# Nanobody mutations at the interface with a T5 Orf172 domain protein

The target is a bacterial protein, the bacteriophage T5 Orf172 DNA-binding domain-containing protein.

Target sequence: MSNIVYVLTNPSIPDIVKIGMTTDLTTRMRSLYNSSVPVPFECYFACTVEDMSFVERQLHDGFDDFRVNPKREFFRVDPERVVSILKMVIQLKKRVKILSIRMVK

Starting nanobody, numbered sequentially along the chain: EVQLQASGGGFVQPGGSLRLSCAASGSLSDIFVVGWFRQAPGKEREFVSAITWDDDPRSYYADSVKGRFTISRDNSKNTVYLQMNSLRAEDTATYYCAPIIGGDNDGEYDYWGQGTQVTVSS

In silico complex, binder last:
Amino acid sequence: MSNIVYVLTNPSIPDIVKIGMTTDLTTRMRSLYNSSVPVPFECYFACTVEDMSFVERQLHDGFDDFRVNPKREFFRVDPERVVSILKMVIQLKKRVKILSIRMVK
Amino acid sequence: EVQLQASGGGFVQPGGSLRLSCAASGSLSDIFVVGWFRQAPGKEREFVSAITWDDDPRSYYADSVKGRFTISRDNSKNTVYLQMNSLRAEDTATYYCAPIIGGDNDGEYDYWGQGTQVTVSS
């Protein structure tokens, strides 16, 4: 199945992003919406990588100083900085197809 | 687990002011963003304001309340406040405080808890 790393934003708190992973982005976005958040999360960027657990861990470790709470996967960082790192990861592999950015369903 | 309890609602005339309180208890280390939400009869629940629970807190506001509402936090009392000024009839709603991203799960809310009623009427 797909190995997807994603960056989510929320219009209510626009300078905080979620960095996560999933094998099914559509189901994951629906689950986050159904947790009673009145303003749903939006997918800012998502891509397929070879090993999502590794990539996610490296992003979480690299942005750890910007983490809002040590028990959560939310970071006070410009989402474009996270995307730039993901694009570099994709480019270095050269074998990984770049996914289109998908809208939240 | 963390518990958030909203209070301080009441009846006020247009142009008046109220201050809502959201008291936090339990596992306070799990709190990172506390939000105020409101729901009027027949309407969807909507975002009002939020504040981060860190050493350099940031505040966020819905466009409809900017300049009239102020969110703040008192760490010594583990309480978030929503100061509501220049109240209008359209602010009438049940107000809730909740973690905006939820508990220990991947951004999910734990629960909405009980709200506090704010009624703005002549």

All structures and outcomes here are computed predictions, and none is an experimental measurement.

## The CDR loops and the target surface around Arg72

The first design mutates binder valine 33 to phenylalanine in CDR1 and glycine 107 to asparagine in CDR3, and is predicted to destabilize the complex. Val33 originally grazes target Ile13 and Ile16, while Gly107 brushes target Ser35 and Val37. The mutant cannot be placed reliably, so contacts cannot show which larger side chain is responsible. The starting sequence remains the incumbent, the best design so far.

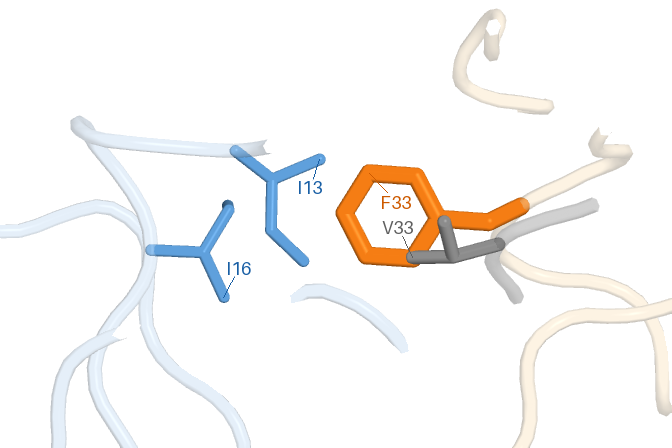
Binder valine 33 to phenylalanine beside target Ile13 and Ile16, with the old side chain gray, the new one orange and target residues blue. Throughout, dashed lines are the polar contacts of just the one model drawn; some don't hold up in repeat predictions, and the text doesn't count them.

Mutating binder aspartate 54 to tyrosine in CDR2 and glycine 102 to tyrosine in CDR3 leaves predicted stability about the same. Position 54 trades a salt bridge with target Arg76 for packing against target Ile16 and Val68. Position 102, previously without a lasting contact, rests against target Asn69, Arg72 and Phe74. The binder shifts, and its Ile31 loses a backbone hydrogen bond to target Asn69. New packing may simply offset lost polar contacts, and neither mutation is kept.

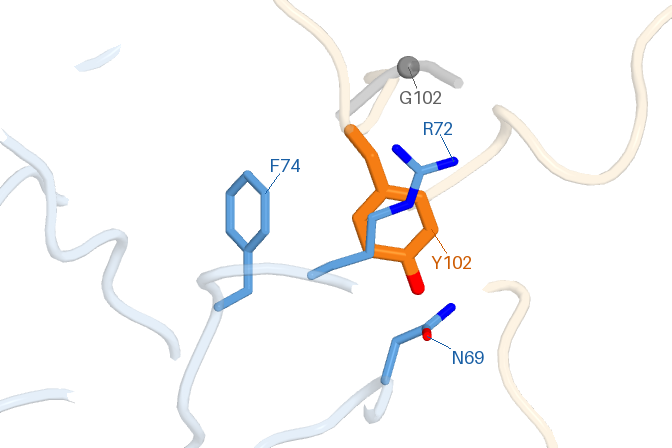
Binder glycine 102 to tyrosine, with target Asn69, Arg72 and Phe74.

Binder aspartate 30 to phenylalanine in CDR1, together with isoleucine 101 to glycine in CDR3, is predicted to stabilize the complex. Position 30 gives up a salt bridge with target Lys71 and instead packs against Lys71 and Arg72, keeping its backbone hydrogen bond to the latter. The long side chains of lysine and arginine offer surfaces on which an aromatic ring can lie.

Binder position 101 exchanges packing against target Phe41 and Phe74 for a backbone hydrogen bond to target Arg72, which also gains a salt bridge from binder Asp106. Glycine may let CDR3 settle around this arginine, although the comparison cannot divide the credit. Both mutations enter the incumbent.

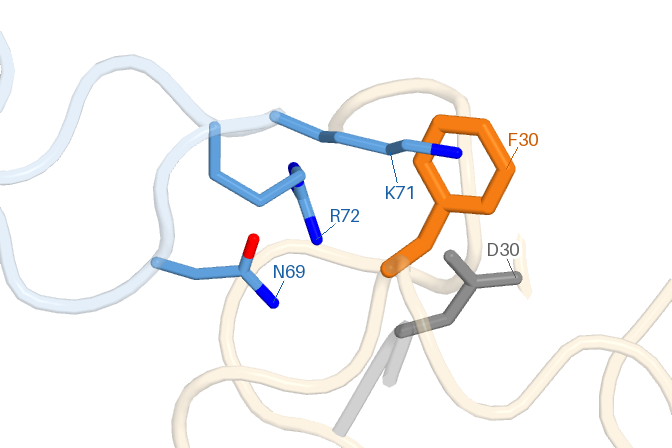
Binder aspartate 30 to phenylalanine, with target Asn69, Lys71 and Arg72.

Changing binder isoleucine 31 to serine is predicted to destabilize the complex greatly. Ile31 makes a backbone hydrogen bond to target Asn69, which serine could in principle retain, yet the mutant has no dependable binding geometry. That contact does not explain the loss; the hydrophobic side chain may help shape CDR1. Ile31 stays.

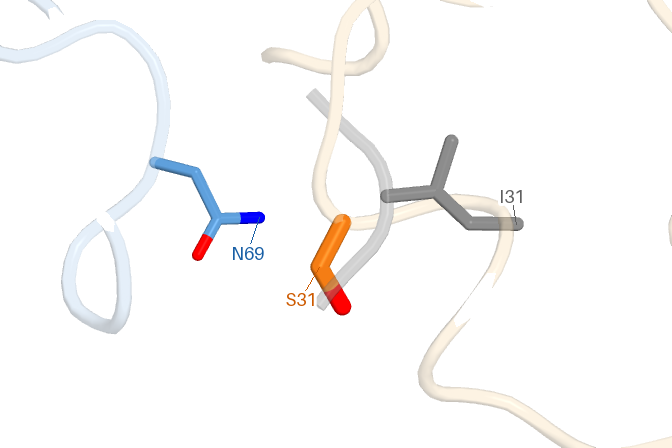
Binder isoleucine 31 to serine, with target Asn69.

## CDR2, CDR3 and the target's charged residues

With binder aspartate 54 mutated to tryptophan, the prediction is a strongly destabilized complex. The acid that pairs with target Arg76 is removed, and no reliable arrangement emerges. Since the earlier Tyr54 design tolerates losing that salt bridge, the bulk or shape of tryptophan may matter as well as charge. The incumbent is unchanged.

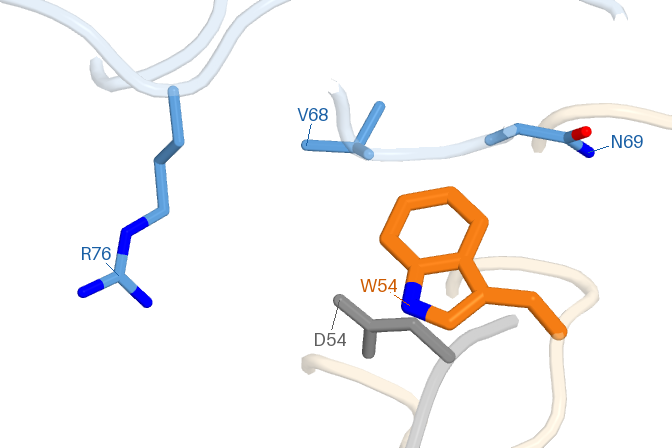
Binder aspartate 54 to tryptophan, with target Val68, Asn69 and Arg76.

A design combining binder aspartate 54 to phenylalanine with aspartate 106 to glutamate is predicted to destabilize the complex. Phe54 loses the salt bridge to target Arg76 and only skims target Val68 and Asn69. In CDR3, Asp106 pairs with target Lys18, Arg28 and Arg72, whereas Glu106 loses these bridges and remains near the like charge of target Glu73. This suggests that the acid's reach matters, though either mutation could cause the decline. Both are discarded.

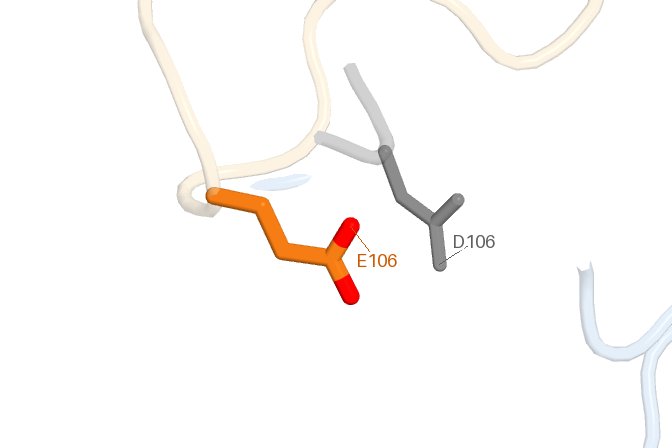
Binder aspartate 106 to glutamate, with the old binder laid onto the new pose and no target residue near enough to draw.

Binder phenylalanine 30 to leucine and aspartate 106 to tyrosine are jointly predicted to destabilize the complex. Leu30 keeps the backbone hydrogen bond to target Arg72 but lacks the ring's packing against Lys71 and Arg72. Neutral Tyr106 cannot form salt bridges and makes only glancing contact with target Arg72. Binder Asp104 picks up target Arg28, apparently without making good these losses, and the incumbent stands.

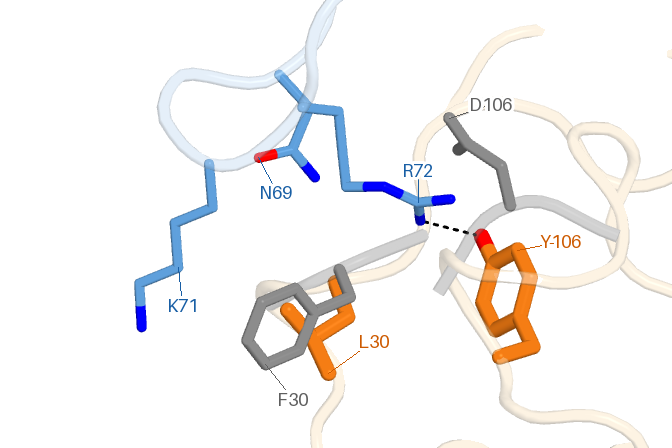
Binder aspartate 106 to tyrosine and phenylalanine 30 to leucine, with target Asn69, Lys71 and Arg72 and the old binder laid onto the new pose.

In CDR2, binder arginine 58 to leucine is predicted to destabilize the complex severely. Arg58 lies near the like charge of target Arg76, but it also packs against that residue and forms a salt bridge with target Asp15. The leucine design yields no trustworthy pose. The arginine's favorable contacts plausibly outweigh the repulsion, and it is retained.

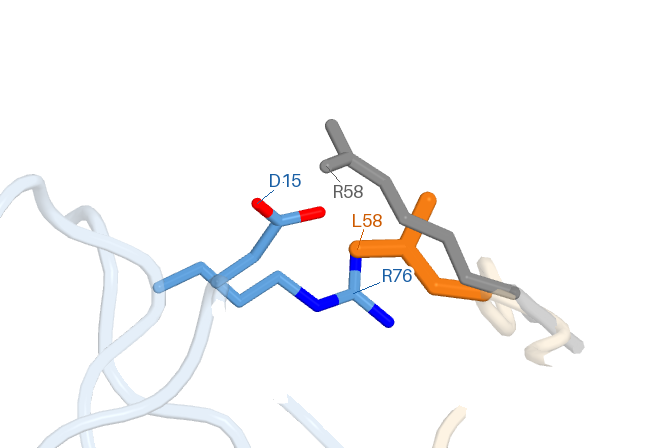
Binder arginine 58 to leucine, with target Asp15 and Arg76.

## CDR1, its neighboring loops and target residues 68 to 74

Binder serine 29 to glutamine is predicted to leave stability essentially unchanged. Gln29 preserves the backbone hydrogen bond to target Asn69 and the packing against target Lys71. The serine's hydrogen bond to Lys71 disappears, as does the bridge from binder Asp106 to target Arg72, so these seem dispensable here. The incumbent keeps Ser29.

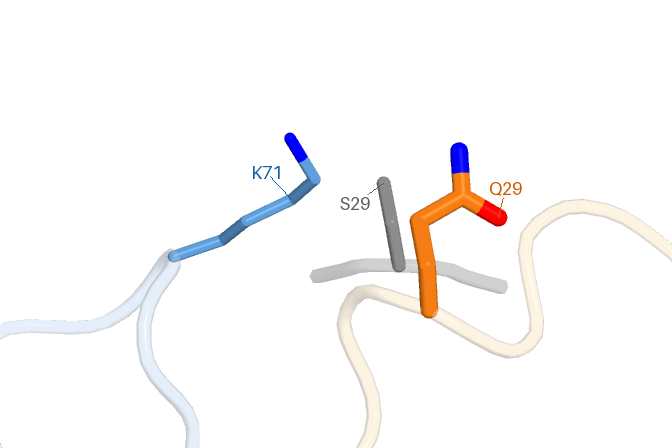
Binder serine 29 to glutamine, with target Lys71.

Pairing binder phenylalanine 30 to leucine with aspartate 54 to tryptophan gives a large predicted destabilization. The design removes both the ring lying against target Lys71 and Arg72 and the acid facing target Arg76, and its placement is uncertain. Trp54 alone is similarly damaging, so it could account for the result. Neither mutation is adopted.

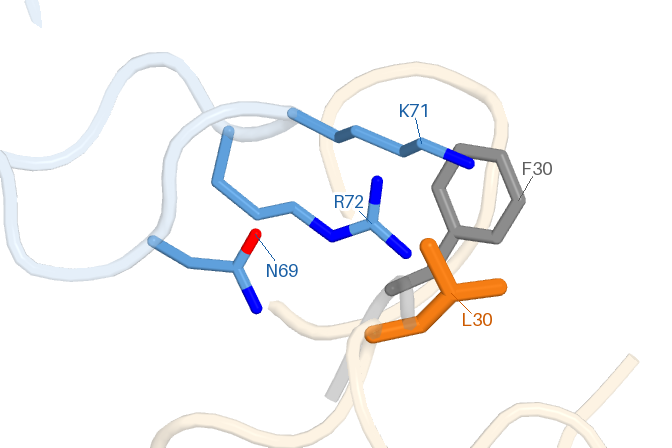
Binder phenylalanine 30 to leucine, with target Asn69, Lys71 and Arg72.

Mutating binder phenylalanine 32 to tyrosine and aspartate 106 to glycine is predicted to destabilize the complex sharply. Phe32 occupies a largely nonpolar patch formed by target Ile13, Ile16, Val68, Arg72 and Phe74. Tyrosine could bury an unpaired hydroxyl there, while Gly106 removes the acid serving target Lys18, Arg28 and Arg72. Without a reliable mutant structure, both explanations are tentative. The design is dropped.

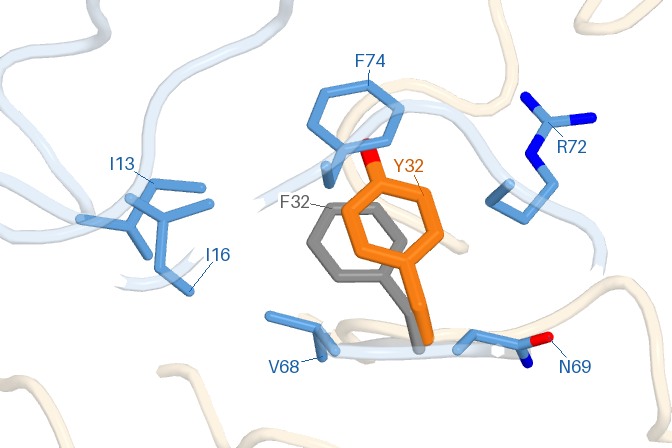
Binder phenylalanine 32 to tyrosine, with target Ile13, Ile16, Val68, Asn69, Arg72 and Phe74.

Mutating binder phenylalanine 32 to valine is predicted to stabilize the complex. Val32 still packs against target Val68, Arg72 and Phe74, but no longer against Ile13 and Ile16. Lost contacts do not themselves explain a gain. A compact, branched side chain may fit with less crowding while keeping the patch covered. This design becomes the incumbent.

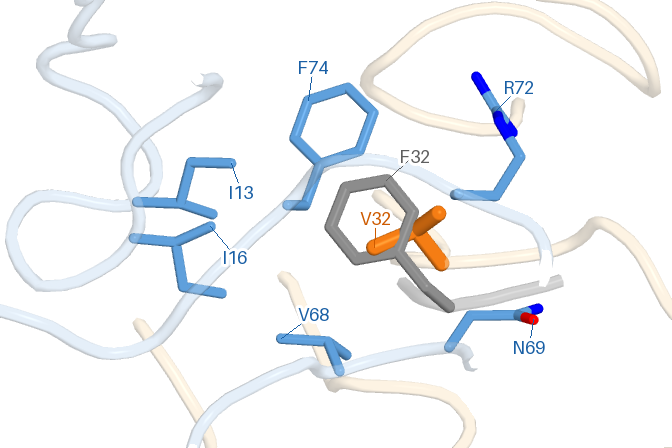
Binder phenylalanine 32 to valine, with target Ile13, Ile16, Val68, Asn69, Arg72 and Phe74.

When binder phenylalanine 30 is changed to aspartate and glutamate 108 to aspartate, the complex is predicted to be destabilized. Asp30 only brushes target Asn69, Lys71 and Arg72, without the former packing or backbone hydrogen bond. In CDR3, shortening residue 108 removes a marginal contact with target Ser31. The larger contact change is at position 30, but this design does not isolate it. Neither mutation is carried forward.

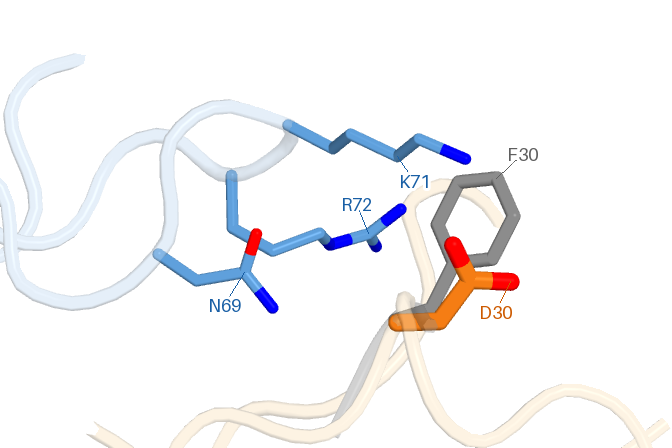
Binder phenylalanine 30 to aspartate, with target Asn69, Lys71 and Arg72.

Binder isoleucine 31 to valine has little predicted effect on stability. The backbone hydrogen bond to target Asn69 persists. Set beside the serine result, this suggests that a branched hydrophobic residue supports the loop and that its exact length matters less. Ile31 remains in the incumbent.

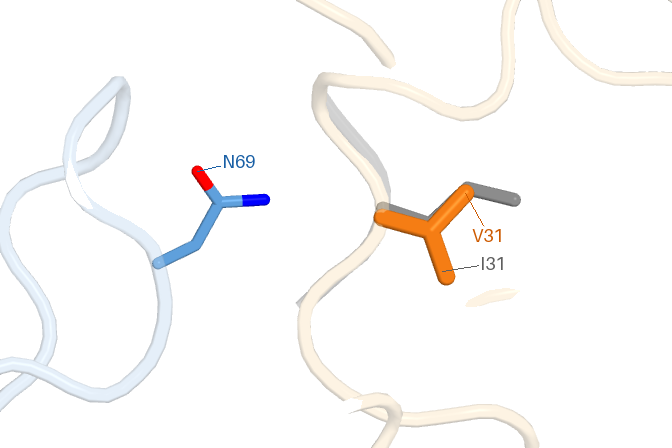
Binder isoleucine 31 to valine, with target Asn69.

In CDR3, binder glycine 101 to asparagine plus aspartate 106 to arginine is predicted to destabilize the complex. Asn101 loses the backbone hydrogen bond to target Arg72 and sits loosely near target Phe41, Arg72 and Phe74. Arg106 finds no steady partner, consistent with placing a positive charge where aspartate paired with basic residues. The binder shifts, and its Gly103 also lets go of target Arg72. The incumbent is retained.

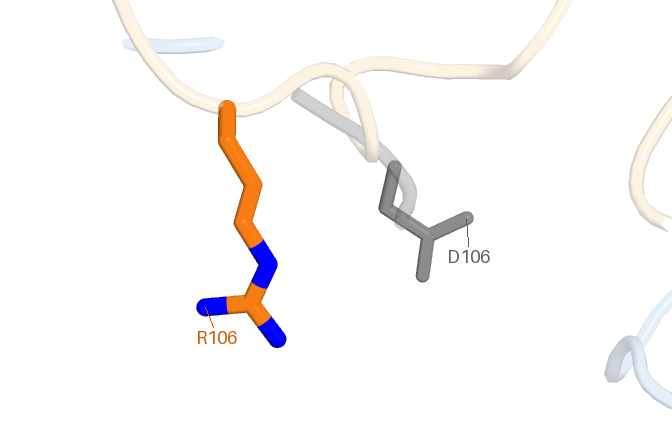
Binder aspartate 106 to arginine, with the old binder laid onto the new pose and no target residue near enough to draw.

Binder serine 29 to glycine and valine 32 to alanine together are predicted to destabilize the complex greatly. Gly29 keeps its backbone hydrogen bond to target Asn69 but loses the hydrogen bond and packing with target Lys71. Ala32 reaches target Arg72 and Phe74 but no longer Val68. Trimming both side chains may leave CDR1 underpacked and more flexible, despite new framework contacts with target Ile16 and Val39. Both mutations are set aside.

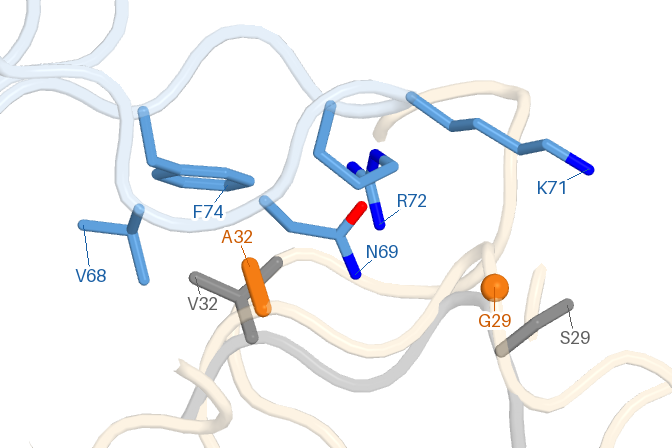
Binder valine 32 to alanine and serine 29 to glycine, with target Val68, Asn69, Lys71, Arg72 and Phe74.

On its own, binder phenylalanine 30 to aspartate is predicted to destabilize the complex. Asp30 forms salt bridges with target Lys71 and Arg72, but binder Gly101 loses its hydrogen bond to Arg72, and binder Asp106 loses its bridges to target Lys18 and Arg72. The new acid may compete with CDR3 for the arginine, whereas the ring packs beside it. This single mutation shows that the predictions prefer Phe30 in this background, and it stays.

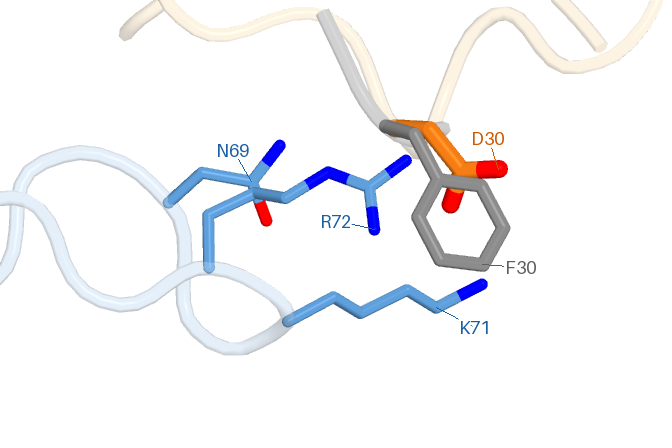
Binder phenylalanine 30 to aspartate, with target Asn69, Lys71 and Arg72.

## CDR2 at target Val68 and CDR3 at target Phe41

A design with binder aspartate 54 to asparagine and glycine 107 to threonine is predicted to stabilize the complex. Asp54 packs against target Val68 and pairs with target Arg76; the similarly sized Asn54 instead hydrogen bonds to the Val68 backbone, as its amide is well suited to do. Binder Asp56 takes over Arg76 with a salt bridge and a backbone hydrogen bond, and binder Ile100 moves its packing from target Ile13 to Phe41. Residue 107 has no lasting target contact before or after, though threonine could restrain CDR3. The contributions cannot be separated, and both mutations join the incumbent.

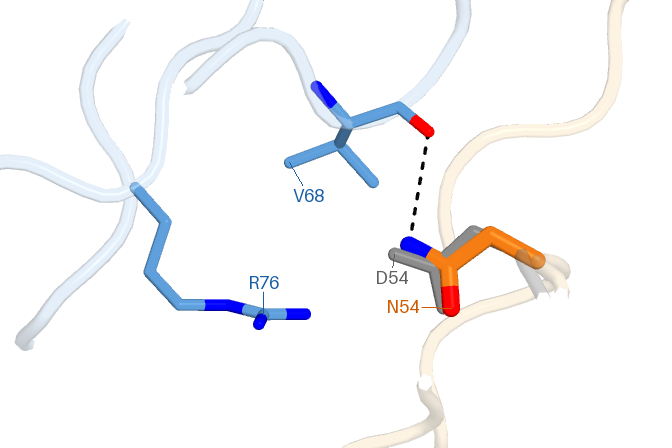
Binder aspartate 54 to asparagine, with target Val68 and Arg76.

Shortening binder isoleucine 100 to valine is predicted to destabilize the complex. Ile100 packs against target Phe41, whereas Val100 only grazes target Asn10 and Ile13. Binder Asp106 also loses its bridge to target Lys18, and binder Glu108 its packing against target Val37. The extra reach of isoleucine may help seat the whole of CDR3, and Ile100 is kept.

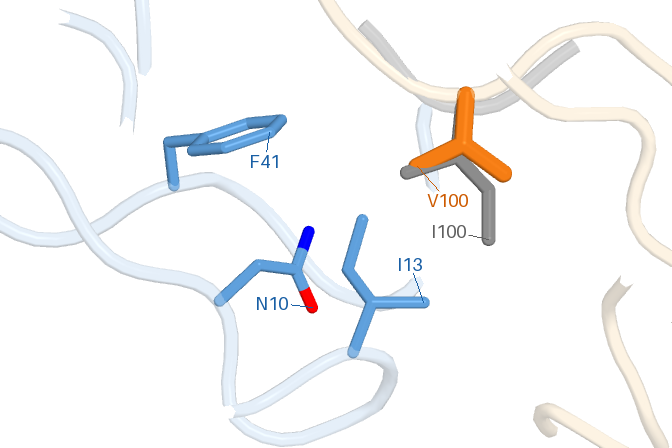
Binder isoleucine 100 to valine, with target Asn10, Ile13 and Phe41.

## The interface as a whole

The best design overall carries aspartate 30 to phenylalanine, phenylalanine 32 to valine, aspartate 54 to asparagine, isoleucine 101 to glycine and glycine 107 to threonine. Its complex is predicted to be far more stable than the starting one, and its interface is modelled with confidence.

Final nanobody: EVQLQASGGGFVQPGGSLRLSCAASGSLSFIVVVGWFRQAPGKEREFVSAITWNDDPRSYYADSVKGRFTISRDNSKNTVYLQMNSLRAEDTATYYCAPIGGGDNDTEYDYWGQGTQVTVSS

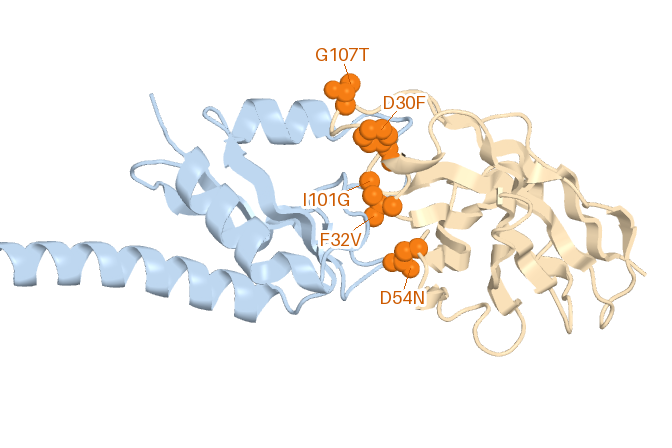
The whole final complex, with the target pale blue, the binder pale orange and side chains that differ from the start as orange spheres.

The predictions favor a binder that surrounds target Arg72 with backbone hydrogen bonds, here from Phe30, Gly101, Gly102, Gly103 and Asn105. In CDR1, they favor an aromatic ring at 30 against target Lys71 and Arg72, a branched hydrophobic residue at 31, and a compact one at 32 against target Val68 and Phe74. Serine or glutamine at binder position 29 maintains contact with target Lys71.

In CDR2, the preferred arrangement has a small polar amide at 54, an acid at 56 for target Arg76, and arginine at 58. In CDR3, it has isoleucine at 100 for target Phe41 and a short acid at 106 for target Lys18 and Arg28. Binder framework residues Phe37, Phe47, Tyr60 and Trp112, which are untested, cover the target loops around Pro14 and Pro38.

The predictions disfavor aspartate at binder position 30, serine at 31, tryptophan at 54, leucine at 58 and valine at 100, as well as trimming 29 and 32 together. Every design that replaces Asp106 also fares worse, although each carries a second mutation. Against this basic surface, they favor an acid only where it is well placed, since a new salt bridge can come at the expense of a neighboring loop's contacts.